# Fitting an antibody to a DNA polymerase III alpha C-terminal domain

A surface that mixes nonpolar and charged side chains poses a chemical problem: a binder must exclude water from the former without leaving the latter buried and unpaired. Here an antibody Fv faced such a surface on a DNA polymerase III subunit alpha C-terminal domain-containing protein from unclassified Candidatus Omnitrophota.

Target: MDEVQSRFTRAISIDLQTAGLEIDTLKQIQQILVNHRGKTPVYINFRDHQGKAAVINSGDRFRVVASDTLMLELEKIAGENSVKIT

Starting antibody: VH: EVKLQESGGGLVQPGGSMKLSCVASGFSFSTARMSWVRQSPEKGLEWVAEIIVLLLFPATHYAESVKGKFIISRDDSKSRLYLQMNSLRAEDTGIYYCVLNHLLKPRDYYWGQGTSVTVSS VL: DIQLTQSPAFMAASPGEKVTITCSVSSSIENLALHWYQQKSETSPKPWIYGTSQLFSGVPVRFSGSGSGTSYSLTISSMEAEDAATYYCQQSSEDTTTFGGGTKLEIK

Here is the predicted structure of the unmutated complex.
């Protein structure tokens, strides 16, 4: 993600599933978002152990700069193709 | 271990308001789905509202039948879940259960004993 | 808008009989999204079976669950007096959660 794309990005979505997910992984994702503060909202698409989906808005506290660095860091933790831009 | 206790129910007139509370000892709200489910003879079990928390990322959802009338909220420091119910009608009558489950531990799934709400003249 | 229809609404069984309760779902769902609860008189529902076939802790092995798509069932291989209760199915597919109307099971 280059600087031009980040200026026009309206949101970032992160797809998470609970299978095999540990609390430390969630804390790592949270820290990555804090380290990349900016203006782009972040949504988390969550599927629990019962398959139930939910969309969680990170709110104002976790808006980010949608950079290539952020995307790579998030995908490394949440899985390939888990992070999308809209 | 985990104990859930609902309170705040009772008799209320149509159009009135009521606030339910659920105290959840032994259960962390930091990675949880916290819900209210109601039960009546007429409609059976109905999901009402939920808060989902993934560490610092909250989300709130409502059943269509209660949108704009009910407000779910929480106080993490007191381990309490709340349901503010406004503009109550007879069809809101039932037993209201606090339901808590951990998002990463599928067997950590708990129901309280319920609190009774009656909306009647 | 996914609707669940349980059948039968009421039944009685003698000790030792096999019991089957069905749950029909208005649209196909994944097995992971279908669950069962047991509720005894004057108590709250207890989680019983999740993901179609997985028993919660403490649930006797005489209980089993099966099904796929739009048709699911709960089976008790040999009825015992303590199994008298109302059983509810529930789906949690996508962002909706709905319950079946219940099957009241009594002991003869």
């Amino acid at each position: 993600m280059d600087e031009v794309q980040s200026r026009f990005t309206r949101a970032i979505s992160i797809d998470l599933q609970t299978a095999g997910l540990e609390i430390d992984t969630l804390k790592q994702i949270q820290q990555i978002l804090v380290n990349h503060r900016g203006k782009t909202p972040v949504y988390i698409n969550f599927r629990d152990h019962q398959g139930k989906a939910a969309v969680i808005n990170s709110g104002d506290r976790f808006r980010v700069v949608a950079s290539d660095t952020l995307m790579l860091e998030l995908e490394k933790i949440a899985g390939e193709n888990s992070v999308k831009i809209t | 271990e985990v104990k859930l206790q609902e309170s705040g129910g009772g008799l209320v007139q149509p159009g009135g308001s009521m606030k339910l509370s659920c105290v959840a000892s032994g259960f962390s709200f930091s990675t949880a789905r916290m819900s209210w489910v109601r039960q009546s003879p007429e409609k059976g079990l109905e999901w009402v509202a939920e808060i989902i928390v993934l560490l610092l990322f909250p989300a709130t959802h409502y059943a269509e039948s209660v949108k704009g009338k009910f407000i779910i909220s929480r106080d993490d420091s007191k381990s309490r879940l709340y349901l503010q119910m406004n503009s109550l009608r007879a069809e809101d009558t039932g037993i209201y259960y606090c339901v808590l489950n951990h998002l990463l531990k599928p067997r950590d799934y708990y129901w309280g004993q319920g609190t009774s709400v009656t909306v009647s003249s | 808008d996914i609707q669940l229809t349980q059948s039968p609404a009421f039944m009685a069984a003698s000790p030792g009989e096999k019991v089957t309760i069905t749950c029909s779902v208005s649209s196909s769902i994944e097995n992971l999204a279908l669950h069962w609860y047991q509720q005894k008189s004057e108590t709250s529902p207890k989680p019983w079976i999740y993901g179609t076939s997985q028993l919660f802790s403490g649930v006797p092995v005489r209980f089993s669950g099966s099904g796929s798509g739009t048709s699911y069932s709960l089976t008790i291989s040999s009825m015992e007096a303590e199994d008298a209760a109302t059983y509810y199915c529930q789906q949690s597919s996508e962002d909706t959660t709905t319950f079946g109307g219940g099957t009241k099971l009594e002991i003869k």

All structures and binding outcomes were computed, not measured. Numbering ran sequentially along each chain, and each mutant was compared with the parent, the best design so far.

## Heavy R33->Y, light L32->K and light S92->T

The starting antibody had no reliable pose, so heavy R33, light L32 and light S92 had no assignable contacts. Tyrosine, lysine and threonine were evaluated in their places, and the result was a tighter predicted binder.

Heavy Y33 lay against target K52, light K32 met target G51, and light T92 hydrogen-bonded to the target backbone at Q50 and K52. No single mutation could be credited, and all three were carried forward.

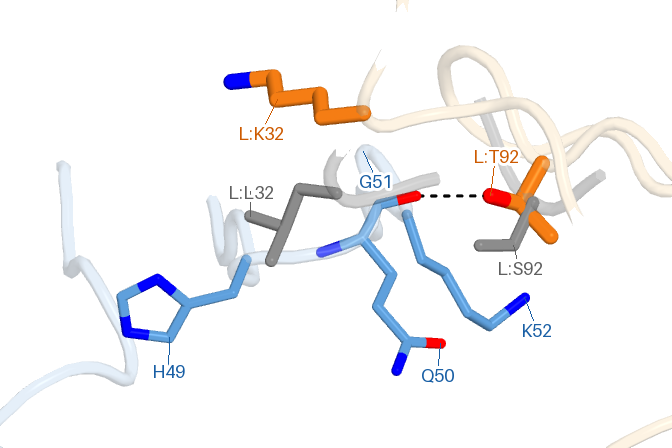
Light L32->K and S92->T beside target H49, Q50, G51 and K52, with old side chains gray, new ones orange and target residues blue. Here and below, any dashes link polar atoms that lie close in one sampled model; the text goes by what most predictions agree on, which may be fewer bonds.

## Heavy Y33->W, light K32->R and light Y50->A

Heavy Y33 touched target K52 and light K32 touched G51, while light Y50, in the framework, had no lasting contact. The computed guess was that these mutations left binding about unchanged, so the parent stayed.

Tryptophan still covered target K52. The arginine hydrogen-bonded to the backbone of target D48 but approached R47, so repulsion may have offset the gain.

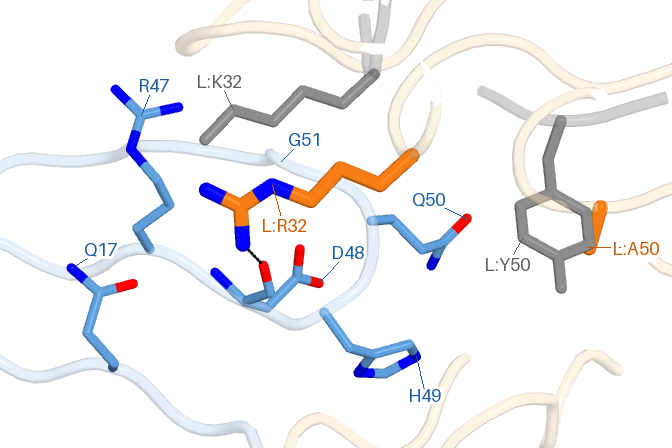
Light K32->R and Y50->A with target Q17, R47, D48, H49, Q50 and G51.

## Heavy I52->M, L104->P and P106->L

Heavy I52 grazed target A54 and I56, heavy L104 rested on L21 and I23, and heavy P106 brushed Q50. Scoring the mutant suggested far poorer binding.

No dependable pose remained. Moving a proline within CDR-H3 may have reshaped the loop, although the methionine could also have contributed.

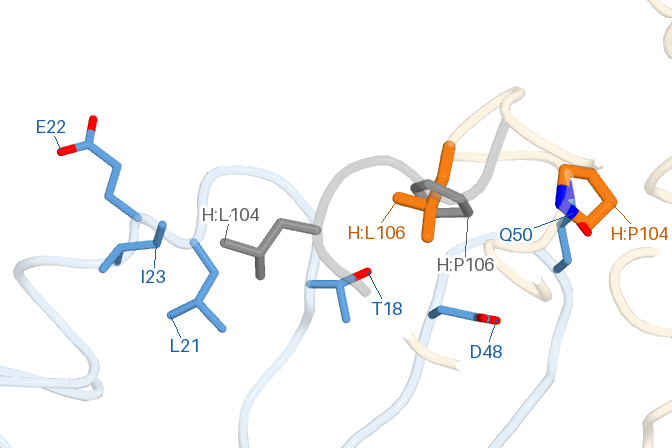
Heavy L104->P and P106->L, laid onto the parent's pose, with target L21, I23 and Q50.

## Heavy L103->W

Heavy L103, in CDR-H3, sat against target T18 and F46. The tryptophan mutant was predicted to be much less able to bind.

The antibody could no longer be placed with confidence, plausibly because the indole ring was too bulky for the space.

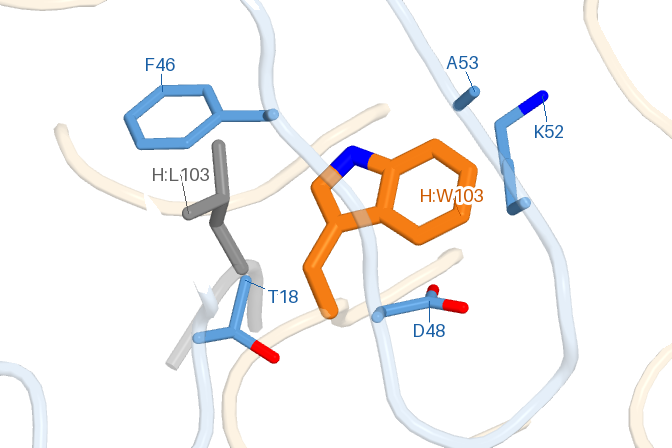
Heavy L103->W, laid onto the parent's pose, near target T18 and F46.

## Heavy Y33->S, E50->S and L55->M

Heavy Y33 touched target K52, heavy E50 formed a salt bridge with it, and heavy L55 met the target helix at I23, L26 and K27. By prediction, the mutations probably impaired binding severely.

The pose became uncertain. Two short serines would strip the lysine of both cover and countercharge, but their effect was not separated from the methionine's.

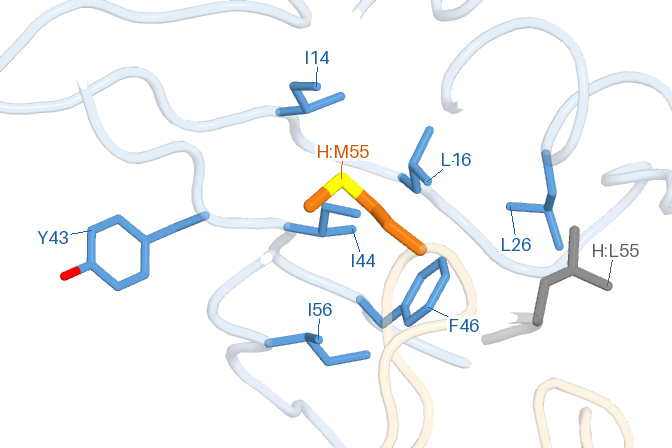
Heavy L55->M, laid onto the parent's pose, with target L26, I44, F46 and I56.

## Heavy P106->L

Heavy P106 only skimmed target Q50. This time its leucine mutation was evaluated alone, and it gave a far looser predicted binder.

Again no credible pose emerged. So slight a contact could hardly explain the loss, which suggested that proline helped shape CDR-H3.

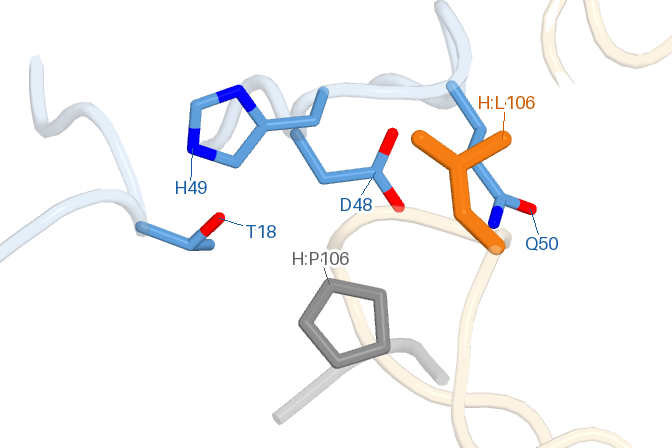
Heavy P106->L, laid onto the parent's pose, near target D48, H49 and Q50.

## Heavy L56->D

Heavy L56, in CDR-H2, leaned on target Q30 and F62. The computed expectation was that aspartate strengthened binding, and this mutant became the parent.

Heavy D56 kept both contacts and added a backbone hydrogen bond to target R61. A carboxylate probably suited the neighborhood of that arginine better than leucine had.

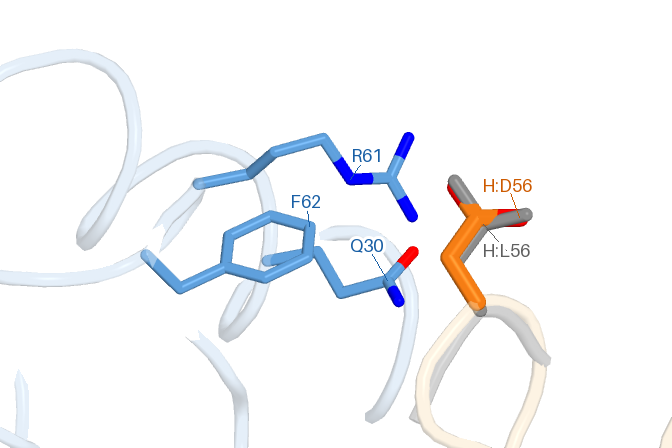
Heavy L56->D beside target Q30, R61 and F62.

## Heavy Y33->R, heavy Y109->D and light T96->P

Heavy Y33 now touched target F46 and K52 and hydrogen-bonded to D48. Heavy Y109 grazed target Q50, and light T96 had no steady partner. Scoring suggested poorer binding for the mutant.

Heavy R33 formed a salt bridge with target D48, and heavy D109 hydrogen-bonded to Q50. However, the arginine lay close to positive target K52, and contacts with target I44 and T18 lapsed elsewhere. These costs may have outweighed the new bonds.

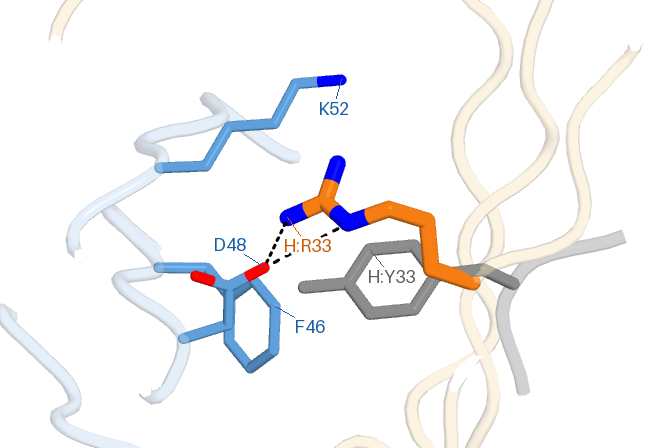
Heavy Y33->R with target F46, D48 and K52.

## Heavy D56->Q

Heavy D56 contacted target Q30, R61 and F62. Glutamine was predicted to leave the antibody less able to bind.

Of those contacts, only Q30 survived. Since leucine and glutamine both trailed aspartate, negative charge or compact size seemed to matter more than polarity alone.

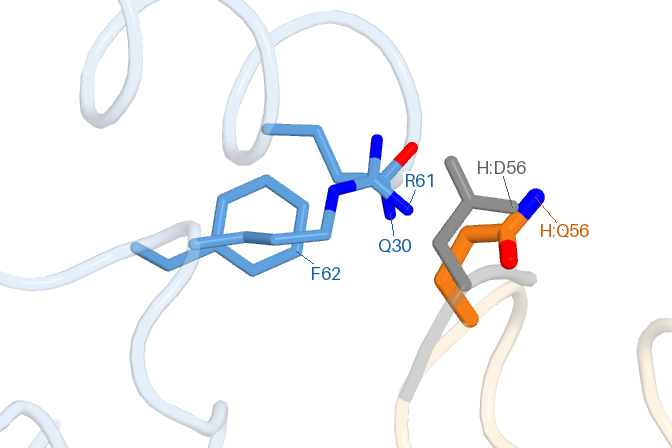
Heavy D56->Q beside target Q30, R61 and F62.

## Heavy Y33->N, heavy F57->Y and light T97->S

Heavy Y33 engaged target F46, D48 and K52, heavy F57 nestled among Q30, I44, S58 and F62, and light T97 brushed K52. In the model, the mutations probably weakened binding greatly.

The pose changed: heavy Y57 met target T18, L26 and F46, while the other two new residues made no steady contact. The added hydroxyl may have been unwelcome in phenylalanine's pocket, though losing heavy Y33 could also have been responsible.

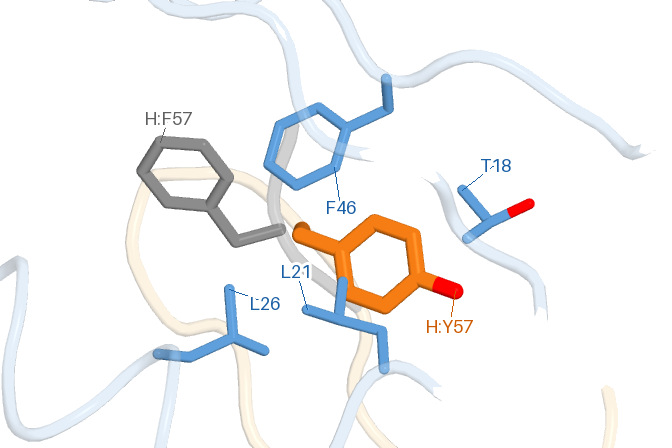
Heavy F57->Y, with the parent laid onto the new pose, near target T18, L21, L26 and F46.

## Heavy P58->S, L103->I and Y109->E

Heavy P58 had no stable contact, heavy L103 touched target T18 and F46, and heavy Y109 skimmed Q50. Evaluated together, the mutations gave a far tighter predicted binder, which became the parent.

Heavy S58 grazed target I56 and N57, heavy I103 retained F46, and heavy E109 had no steady partner. Heavy L54 shifted from target I44 to F46, and heavy F57 gained I29. Removing the proline may have let CDR-H2 settle, but these modest changes did not clearly explain the gain or single out a mutation.

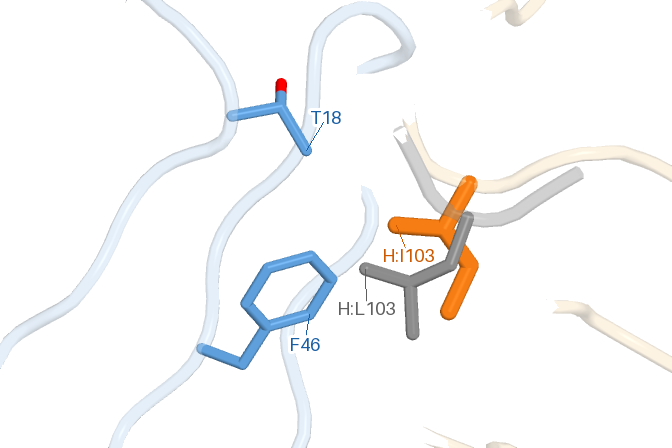
Heavy L103->I beside target T18 and F46.

## Heavy Y33->L, I52->V and P106->K

In this parent, heavy Y33 hydrogen-bonded to target D48 and covered K52, heavy I52 grazed A54 and I56, and heavy P106 rested on H49. The model's estimate was that the mutations weakened binding sharply.

Valine reached target F46 and I56, and lysine kept H49, but leucine held only K52. Light T92 also lost its backbone bond to target K52. The missing hydrogen bonds and the missing proline were both plausible causes.

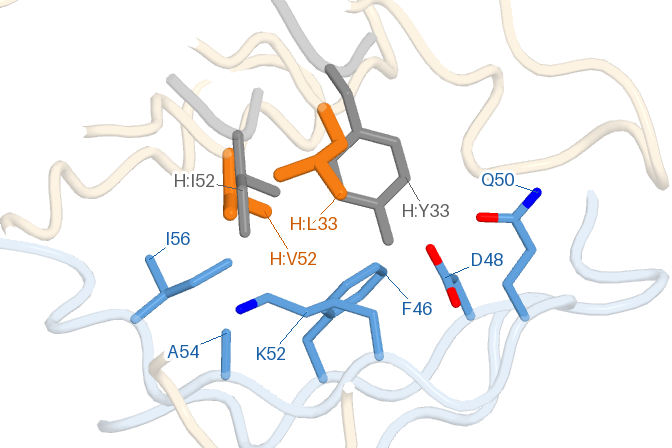
Heavy Y33->L and I52->V with target F46, D48, K52, A54 and I56.

## Heavy Y33->Q, heavy L104->N and light A33->V

Heavy Y33 spanned target D48 and K52, heavy L104 lay on L21 and E22, and light A33 brushed Q50. Scoring pointed to much poorer binding.

Glutamine scarcely reached tyrosine's partners, asparagine traded packing for a hydrogen bond to the backbone of target L21, and valine met target G51. The new contacts apparently did not repay the lost packing.

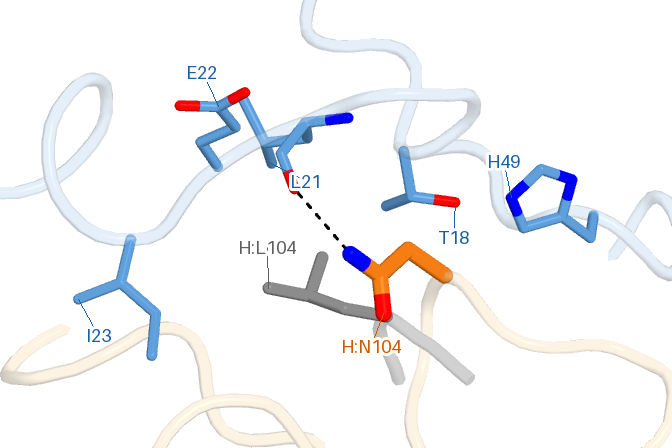
Heavy L104->N near target T18, L21, E22 and I23.

## Heavy Y33->R, light K32->S and light E94->Q

Heavy Y33 held target D48 and K52, light K32 lay against Q50, and light E94 skimmed G51, K52 and A53. The mutant was expected to be far less able to bind.

Arginine again paired with target D48 while crowding the like charge of K52. Serine only grazed target Q50 and G51, and glutamine remained peripheral. Repulsion and reduced packing may have acted together.

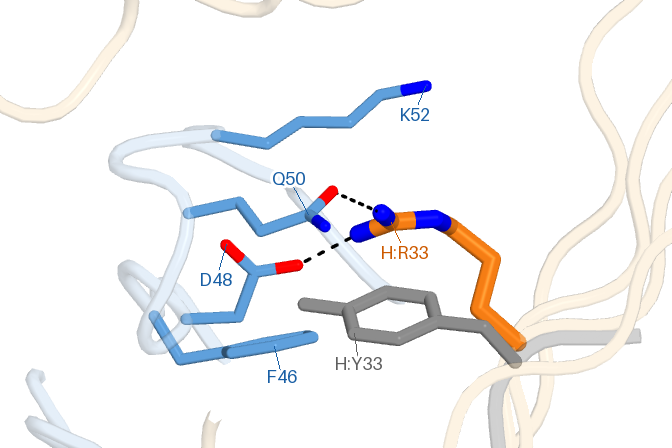
Heavy Y33->R with target F46, D48, Q50 and K52.

## Heavy Y33->F

This mutation removed only the hydroxyl of heavy Y33, the residue that hydrogen-bonded to target D48 and covered K52. It probably impaired binding, according to the prediction.

Phenylalanine touched target F46 and K52 but lost D48, and the backbone bond between light T92 and target K52 disappeared. The hydroxyl therefore seemed useful in this parent. Tryptophan, also a potential hydrogen-bond donor, had been tolerated in an earlier one, though alongside other mutations.

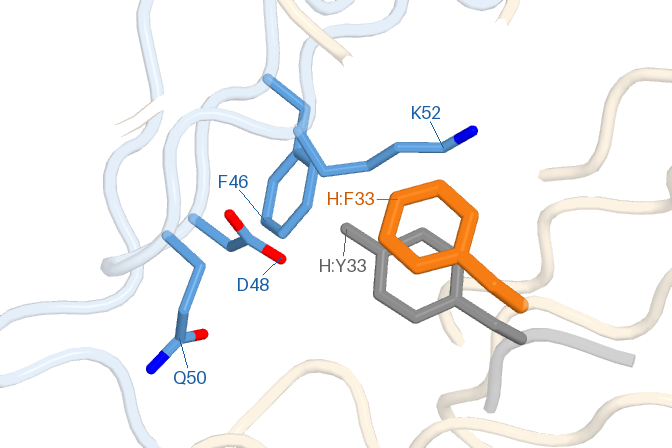
Heavy Y33->F with target F46, D48, Q50 and K52.

## Heavy L55->I, heavy F57->I and light A33->K

Heavy L55 lay along target I23, L26, K27 and Q30. Heavy F57 sat among target I29, Q30, L33, I44, S58 and F62, and light A33 grazed Q50. On evaluation, the mutant was a far looser predicted binder.

No trustworthy pose remained. Beta-branched isoleucines may have fitted the helix poorly, although the added lysine could not be excluded as a cause.

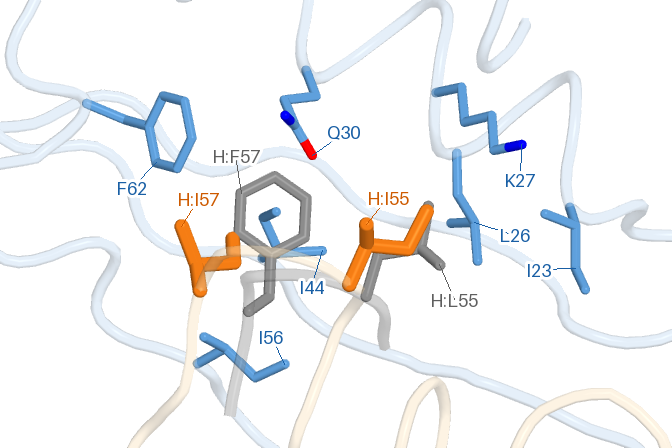
Heavy F57->I and L55->I with target I23, L26, K27, Q30, I44 and F62.

## The final design and what the target favored

The best design was the heavy P58->S, L103->I and Y109->E mutant, which also carried heavy R33->Y and L56->D and light L32->K and S92->T. It was predicted to bind far better than the start, with a confidently modelled interface.

Final antibody: VH: EVKLQESGGGLVQPGGSMKLSCVASGFSFSTAYMSWVRQSPEKGLEWVAEIIVLLDFSATHYAESVKGKFIISRDDSKSRLYLQMNSLRAEDTGIYYCVLNHILKPRDEYWGQGTSVTVSS VL: DIQLTQSPAFMAASPGEKVTITCSVSSSIENKALHWYQQKSETSPKPWIYGTSQLFSGVPVRFSGSGSGTSYSLTISSMEAEDAATYYCQQTSEDTTTFGGGTKLEIK

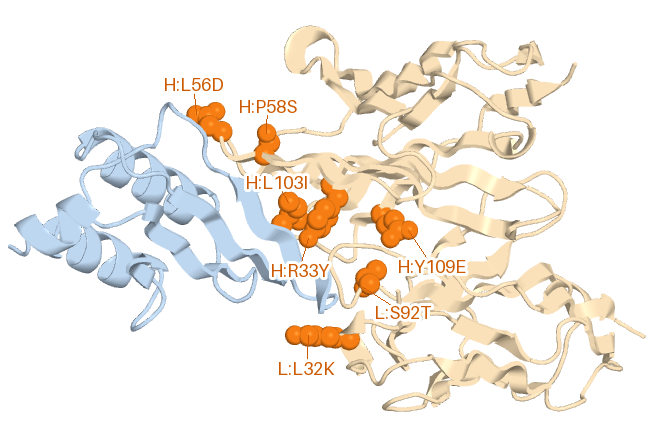
The final complex, with the target pale blue, the binder pale orange and side chains that differ from the start as orange spheres.

The predictions favored nonpolar side chains over the target's helix, strands and adjoining loop: leucines at heavy 54, 55 and 104, phenylalanine at heavy 57, and a medium-sized aliphatic residue at heavy 103. They also favored partners for the target's charges. Heavy D56 formed a salt bridge with target R61, heavy E50 formed one with K52, and heavy Y33 both covered K52 and hydrogen-bonded to D48. Light K32 and T92 held the target loop around Q50, and proline was preferred at heavy 106.

The single mutations argued against tryptophan at heavy 103, leucine at heavy 106, leucine or glutamine at heavy 56, and loss of the hydroxyl at heavy 33. Less directly, the combined mutations argued against a positive or nonaromatic residue at heavy 33 and against reshaping heavy L55, F57 or L104.